Shaping a minibinder against a Caldisericum exile methyltransferase

A phenylalanine sits on a strand at this site, its aromatic ring in the company of isoleucines, lysines and acidic side chains. It belongs to our target, a methyltransferase from Caldisericum exile, and facing it is a helical minibinder of 87 residues. Every structure and every statement about binding here comes from computation, with nothing measured.

Target sequence: MRIVSGKFKGMEIISPPRNLELRPTSDRVREAIFDVIRFDITDKVFLDLFAGSGAVGIEAVSEGAKFVYFVENNKKAVDVIKKNIAKFGIREQCKILVRDVFKFLSDPQLEREVDFIFLDPPYKTHFASETLETLKNSSIVKKGSIIIAEHSEEEFLSEAYVGKVLLSKFKEKRYGKIVVSYFIRA

Starting binder: GRHEAARRLIESGLDTEEEFRQALEELEKIIKRLKRDGYYRRIVRLIERHFAEIEKNPGDPEARKDLRNLLYLAVVLDMMMEAEERQ

Folding the sequences together gives this model.
């Protein structure tokens, strides 16, 4: 798994141990995501929910993001994120939040406003939909925030989530059995 | 109201070539109005970028769904702008 673009292009990302059973976002899917958001990511704050190895958040820094929050509760995955942060020399642009995503979202206390939110929860759950149902009522989502959900083709996501705010889908792309859905807060 | 045509197109699902073409026209009109008033600049830039992408690749399997969703979002922003102007 390698960084596909930006200042770290071609550098290898340290993979999680095999006892972490989740598939990481492929290099192809990660490239396609940043093709969509690259125009607007410079100097922005990125939140990587269900961070895993941190590949997406690290790609965001490579593409010019100012700061990345990683949310991950698996200790072995957190160790991998730490190793990658050290490898890429980006400790001052990152913060790891060792927490369950839904507990974090119930009371998010961040020093920085978030411009982009990425979520790639475990497959064969409804966690992508549940996260969006939580985010529609969360103060963490400001006007213009972009939410990117990687999910199984078997998990249907609504075209809009209406709560305290409106999250409106503006793009969807299929990569085999994987779907990436893009929402913006209006 | 000024959004009736766009609402009908959104509800249609843009299943025909004529509905797709009309949606492109409606979206372009709303984008021009939003740009002139300067509201929601970041969101409007995103809409413009994906509108241009759809125009370049109208045969993409997701193009019709994406256009419908962009039109919906543009209508919402235009309605919000209308409400703010009345205050």
């Amino acid at each position: 798994m390698r960084i596909v673009s930006g200042k770290f292009k071609g550098m290898e990302i340290i993979s999680p141990p095999r006892n972490l059973e989740l598939r990481p976002t492929s290099d192809r899917v990660r490239e396609a995501i940043f093709d969509v958001i690259r125009f607007d990511i410079t100097d922005k704050v990125f939140l990587d929910l269900f961070a895993g190895s941190g590949a997406v958040g690290i790609e965001a820094v490579s593409e010019g993001a100012k700061f990345v929050y990683f949310v991950e509760n698996n200790k072995k995955a957190v160790d991998v994120i730490k190793k990658n942060i050290a490898k890429f020399g980006i400790r001052e642009q990152c913060k790891i939040l060792v927490r369950d995503v839904f507990k974090f979202l119930s009371d998010p206390q961040l020093e920085r406003e978030v411009d982009f939110i990425f979520l790639d929860p475990p497959y064969k759950t409804h966690f992508a939909s549940e996260t969006l149902e939580t985010l529609k009522n969360s103060s963490i989502v400001k006007k213009g925030s972009i939410i990117i959900a990687e999910h199984s083709e078997e998990e249907f996501l609504s075209e809009a989530y209406v709560g305290k705010v409106l999250l409106s889908k503006f793009k969807e792309k299929r990569y085999g059995k994987i779907v990436v859905s893009y929402f913006i807060r209006a | 109201g000024r959004h009736e045509a766009a609402r009908r197109l959104i509800e249609s699902g843009l299943d025909t070539e004529e509905e797709f073409r009309q949606a492109l026209e409606e979206l372009e009109k709303i984008i021009k109005r939003l740009k002139r008033d300067g509201y929601y600049r970041r969101i409007v830039r995103l809409i413009e970028r994906h509108f241009a992408e759809i125009e370049k690749n109208p045969g993409d399997p997701e193009a019709r769904k994406d256009l419908r969703n962009l039109l919906y979002l543009a209508v919402v922003l235009d309605m919000m702008m209308e409400a703010e102007e009345r205050q």

The binder meets the target mainly through its third and fourth helices. Each step makes one mutation in the running best, initially the starting binder, and is judged against it.

What happens with R42F? The binder's Arg42, in helix 3, forms a salt bridge with the target's Asp40 and a hydrogen bond to the backbone of Gly144, but lies near the like charge of Lys44.

Prediction: affinity rises sharply, and this becomes the running best. Phe42 packs against the target's Asp40, Gly144, Ile146 and Ile184, while the binder's Arg49 takes up a salt bridge with Asp40. The ring probably helps by covering nonpolar surface and removing the repulsion from Lys44.

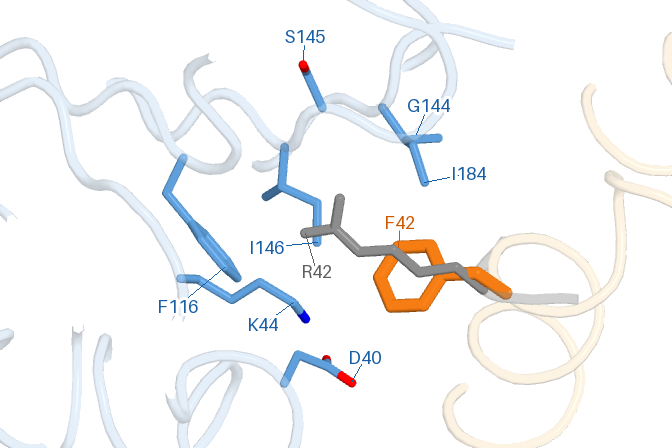
R42F, with the old side chain in gray, the new one in orange and target residues, including Asp40, Lys44, Gly144, Ile146 and Ile184, in blue. Each close-up shows one of several predicted models, with close polar atoms joined by dashes; the text goes by what most predictions agree on, which may be fewer bonds.

How does L73Q fare? The binder's Leu73, in helix 4, rests against the target's Ile184.

Prediction: the variant is computed to bind far worse, and Leu73 stays. No reliable binding arrangement emerges, so there are no new contacts to read. A polar amide is plausibly a poor substitute for leucine against a hydrocarbon side chain.

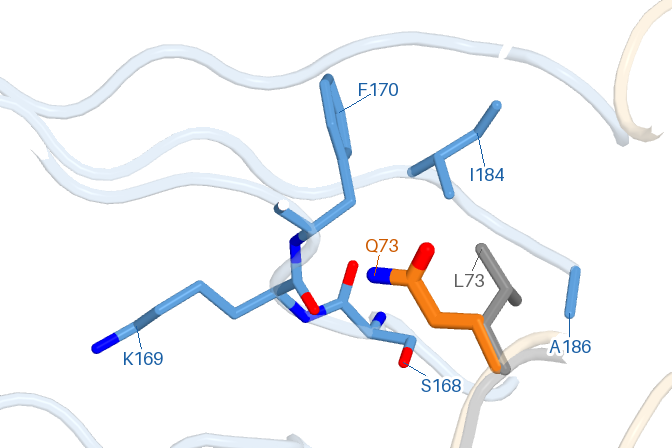
L73Q laid onto the earlier design's pose, near the target's Phe170, Ile184 and Ala186.

What about D78V? The binder's Asp78 is also in helix 4 but has no lasting contact with the target.

Prediction: affinity falls, so the mutation is dropped. Val78 makes no steady contact either, yet the binder shifts. Its Phe42 leaves the target's Gly144 and Ile184 and meets Ile37, while its Tyr40 gains Ile184 and Ala186. The effect seems indirect, and the contacts do not reveal what causes the shift.

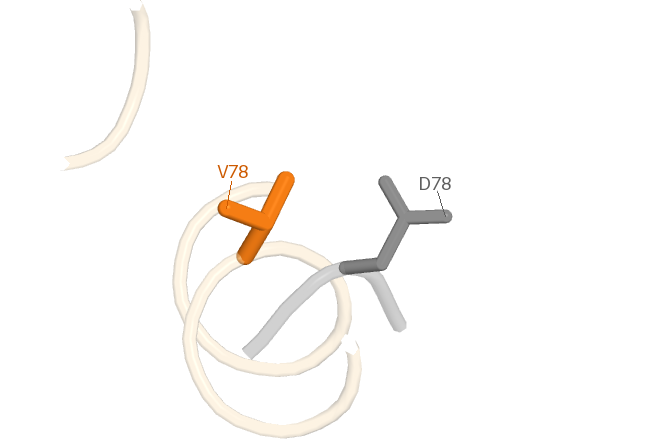
D78V, with no target residue close enough to draw.

Does H3F make a difference? His3 lies in the binder's first helix, without a steady partner on the target.

Prediction: binding is essentially unchanged, and His3 is kept. The new phenylalanine also finds no partner, so it presumably adds nothing to the interface.

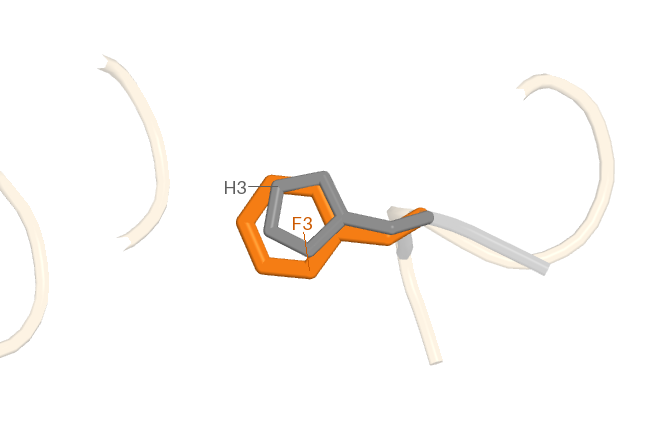
H3F, with no target residue within drawing range.

What does H50Q do? The binder's His50, in helix 3, leans on the target's Phe170, the phenylalanine we began with.

Prediction: affinity holds about level, and the running best stands. Gln50 still touches Phe170 and adds a hydrogen bond to the target's Lys171. That bond may bring little because water competes well for a lysine.

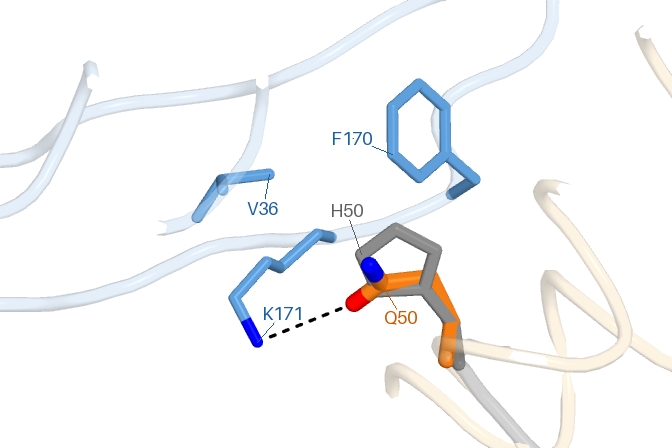
H50Q beside the target's Val36, Phe170 and Lys171.

And N69F? The binder's Asn69, in helix 4, hydrogen bonds to the target's Glu159 and packs against both it and Lys169.

Prediction: the mutation is computed to be strongly unfavorable and is discarded. The model cannot place the binder with confidence. Phenylalanine cannot supply the hydrogen bond, and its bulk probably fits badly among these charged side chains.

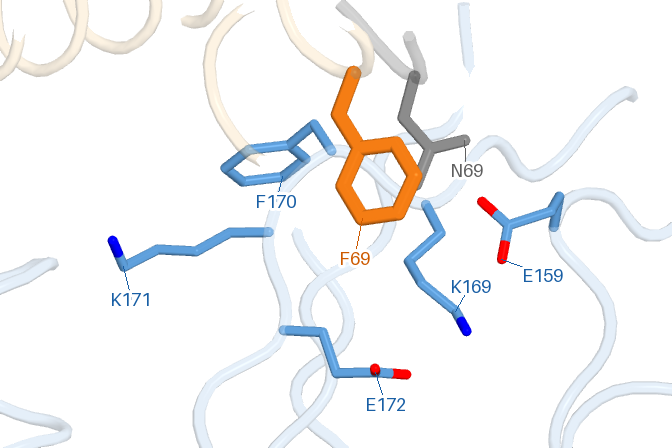
N69F with the target's Glu159 and the stretch from Lys169 to Glu172.

Where does L46V take us? The binder's Leu46, in helix 3, contacts the target's Ile146 and Phe170.

Prediction: the design is expected to bind better, and Val46 joins Phe42 in the running best. Valine keeps Phe170 and trades Ile146 for Ile184. A side chain that branches right next to the backbone may fit this nonpolar patch better than leucine, which branches farther out.

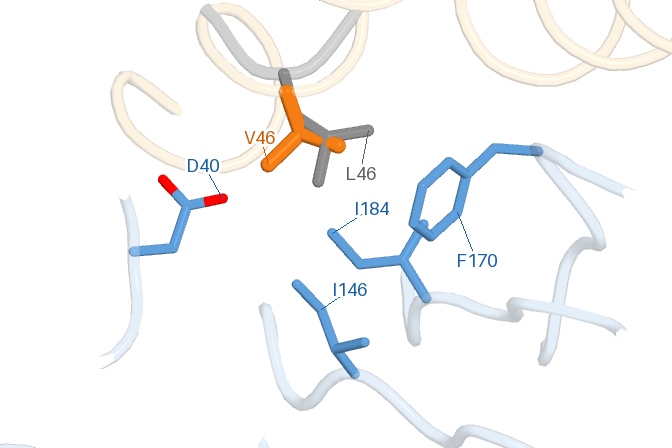
L46V among the target's Asp40, Ile146, Phe170 and Ile184.

What follows from D60E? Asp60 sits in a binder loop and does not steadily touch the target.

Prediction: affinity stays much the same, so Asp60 remains. The longer Glu60 reaches the target's Lys173 and forms a salt bridge, but the binder's Glu62 loses its own bridge to that lysine. One pairing appears simply to replace another.

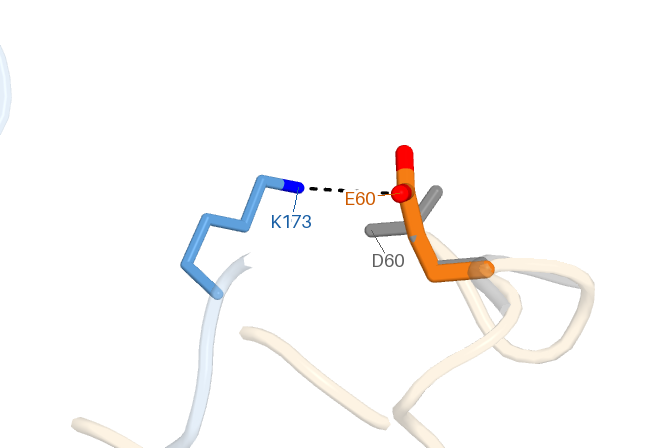
D60E near the target's Lys173.

How about V75L? The binder's Val75, in helix 4, has no regular contact with the target.

Prediction: the mutation is computed to be neutral and is not carried forward. Leu75 makes no steady contact either, which likely explains the result. The binder's nearby Leu73 picks up the target's Ser168, to no evident benefit.

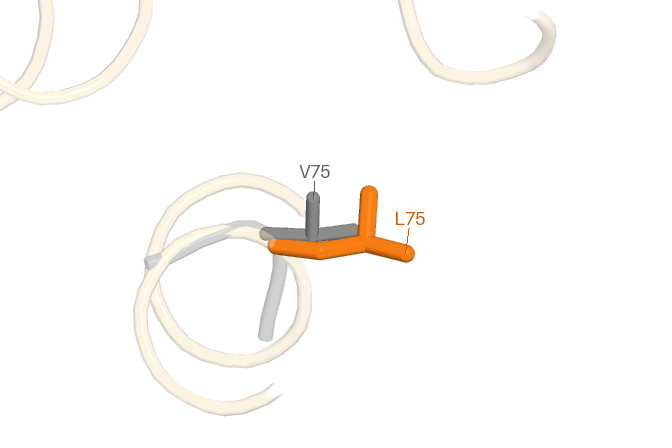
V75L, with no target residue near enough to show.

What does L73V bring? It replaces the binder's Leu73, which lies on the target's Ile184, with a shorter nonpolar residue.

Prediction: affinity drops steeply, and leucine is retained. Val73 still touches Ile184, but the packing around it changes: the binder's Val46 exchanges Ile184 for Ile146, its Ile43 loses Ala186, and its Asp66 loses Lys171. Taken with the glutamine result, this suggests that the position needs leucine's reach and shape as well as its nonpolar character.

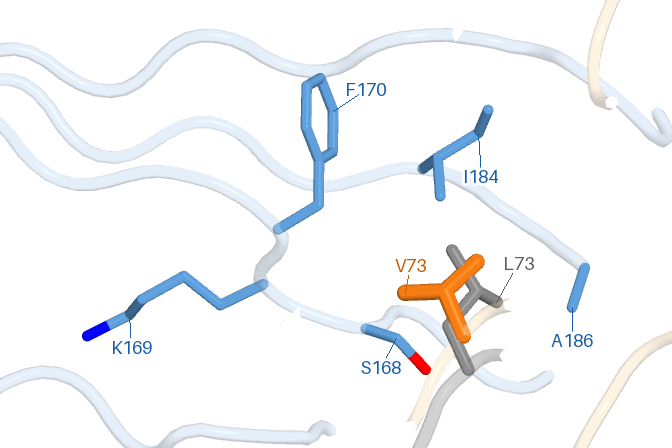
L73V facing the target's Ser168, Phe170, Ile184 and Ala186.

What comes of E53L? The binder's Glu53, in helix 3, has a salt bridge with the target's Lys171.

Prediction: binding hardly moves, and Glu53 stays in place. Leu53 has no steady target contact, so the bridge disappears at little apparent cost. Such a pair may gain about as much from charge attraction as it pays in displaced water.

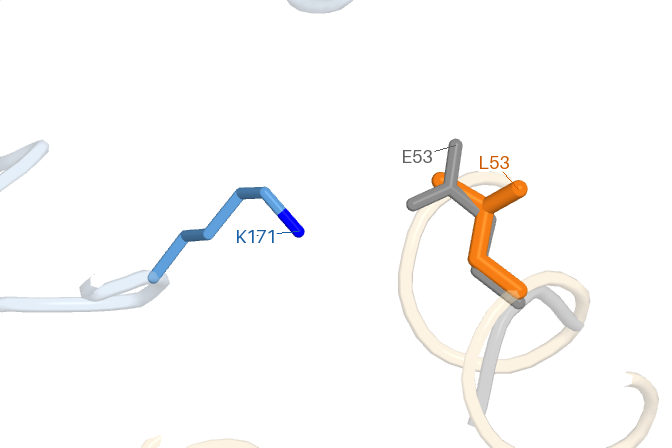
E53L next to the target's Lys171.

How does V46I compare? The binder's Val46 packs against the target's Phe170 and Ile184, and isoleucine is one carbon larger.

Prediction: the two are expected to bind about equally, so valine remains. Ile46 keeps both contacts and adds Ile146, while the binder's Arg49 loses its packing on the target's Phe39. Valine and isoleucine both branch next to the backbone, which suggests that shape counts for more than size here.

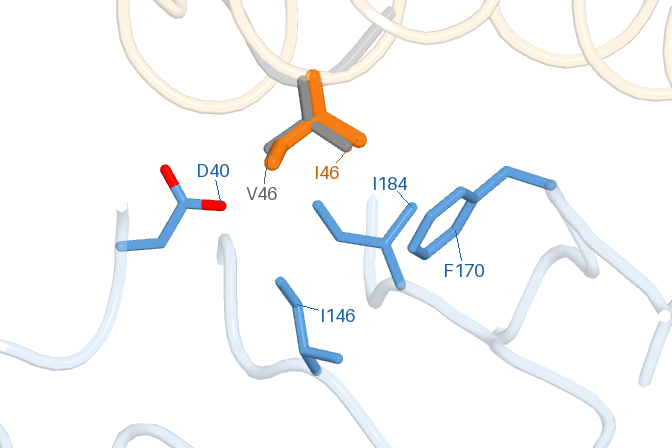
V46I with the target's Asp40, Ile146, Phe170 and Ile184.

What is the effect of K65A? The binder's Lys65, in helix 4, lies against the target's Glu159 and forms a salt bridge with Glu172.

Prediction: there is no clear change in affinity, and the running best keeps its lysine. Ala65 holds neither contact. As at position 53, the salt bridge seems dispensable when removed on its own.

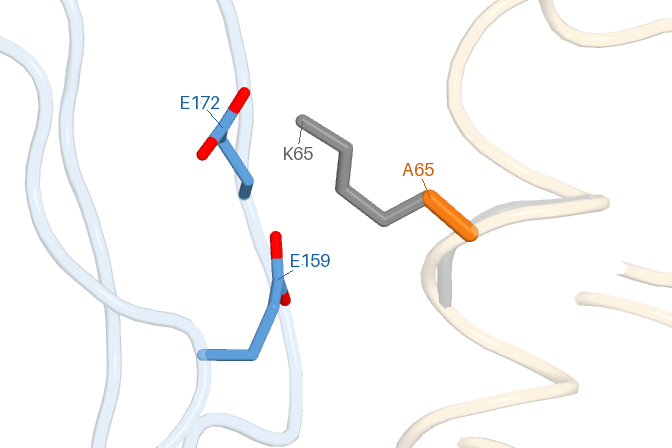
K65A opposite the target's Glu159 and Glu172.

What should we expect of L73D? This puts a short, acidic side chain where the binder's Leu73 meets the target's Ile184.

Prediction: the variant is modelled as binding much worse and is set aside. As with glutamine, no dependable placement is found. Aspartate offers neither leucine's reach nor its hydrocarbon surface, and shielding its charge from water would probably be costly.

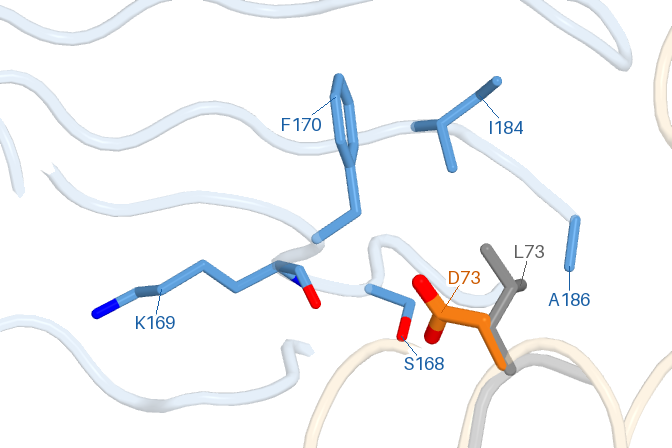
L73D superimposed on the earlier design's pose, by the target's Phe170, Ile184 and Ala186.

And K65S? Here a small hydroxyl-bearing residue replaces the binder's Lys65, the partner of the target's Glu159 and Glu172.

Prediction: affinity is again about the same, and Lys65 is kept. Ser65 only grazes Glu159 and cannot form the bridge to Glu172. Serine and alanine together suggest that little depends on this side chain.

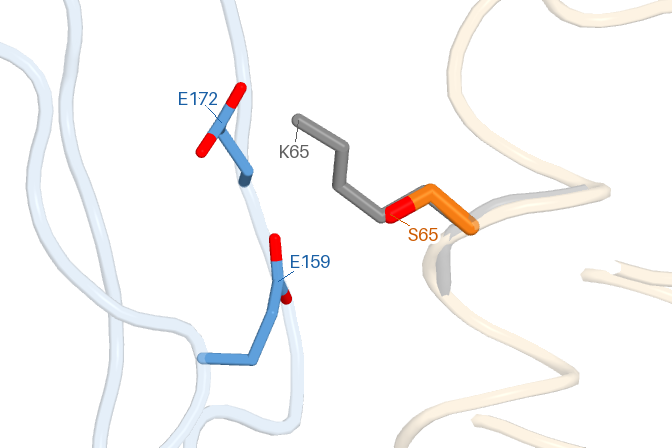
K65S alongside the target's Glu159 and Glu172.

What happens with R49Y? The binder's Arg49, in helix 3, lies against the target's Phe39 and forms a salt bridge with Asp40.

Prediction: affinity falls a long way, so arginine stays. Tyr49 still packs on Phe39, but the bridge is gone, and the binder's Leu70 loses contact with the target's Phe170. With Arg42 already replaced, Arg49 may be an important charge partner for Asp40, although the rigid ring could also be disturbing the fit.

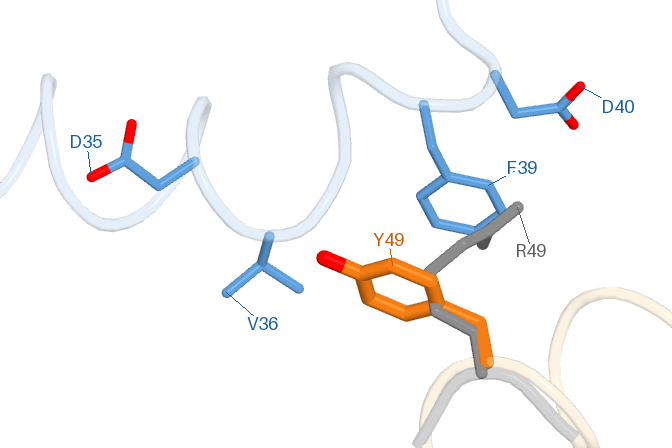
R49Y near the target's Asp35, Val36, Phe39 and Asp40.

The best design overall carries R42F and L46V. It is predicted to bind far better than the starting binder, with a confidently modelled interface.

Final binder: GRHEAARRLIESGLDTEEEFRQALEELEKIIKRLKRDGYYRFIVRVIERHFAEIEKNPGDPEARKDLRNLLYLAVVLDMMMEAEERQ

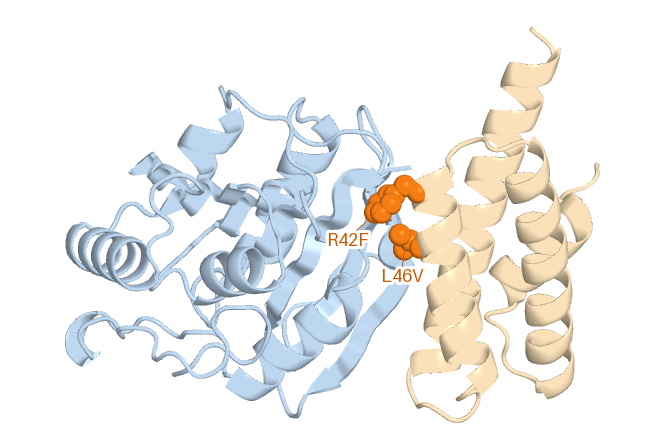
The final complex, with the target in pale blue, the binder in pale orange and the side chains that differ from the start as orange spheres.

So what does this target want? The predictions favor well-fitted nonpolar side chains over its Ile146, Phe170 and Ile184. On the binder, that means phenylalanine at 42, valine or isoleucine at 46, and leucine at 73, where shorter or polar replacements are all computed to be very costly. The binder's Ile43 and Leu70 also pack on this patch, though neither is tested by mutation.

Around the patch, the predictions favor keeping the binder's Arg49 against the target's Phe39 and Asp40, and its Asn69 against Glu159 and Lys169. They argue against an aromatic ring at either position, and against valine at 78 despite its lack of direct contact. There is more freedom at binder positions 50, 53, 60 and 65, where the hydrogen bonds and salt bridges added or removed leave predicted affinity about where it was.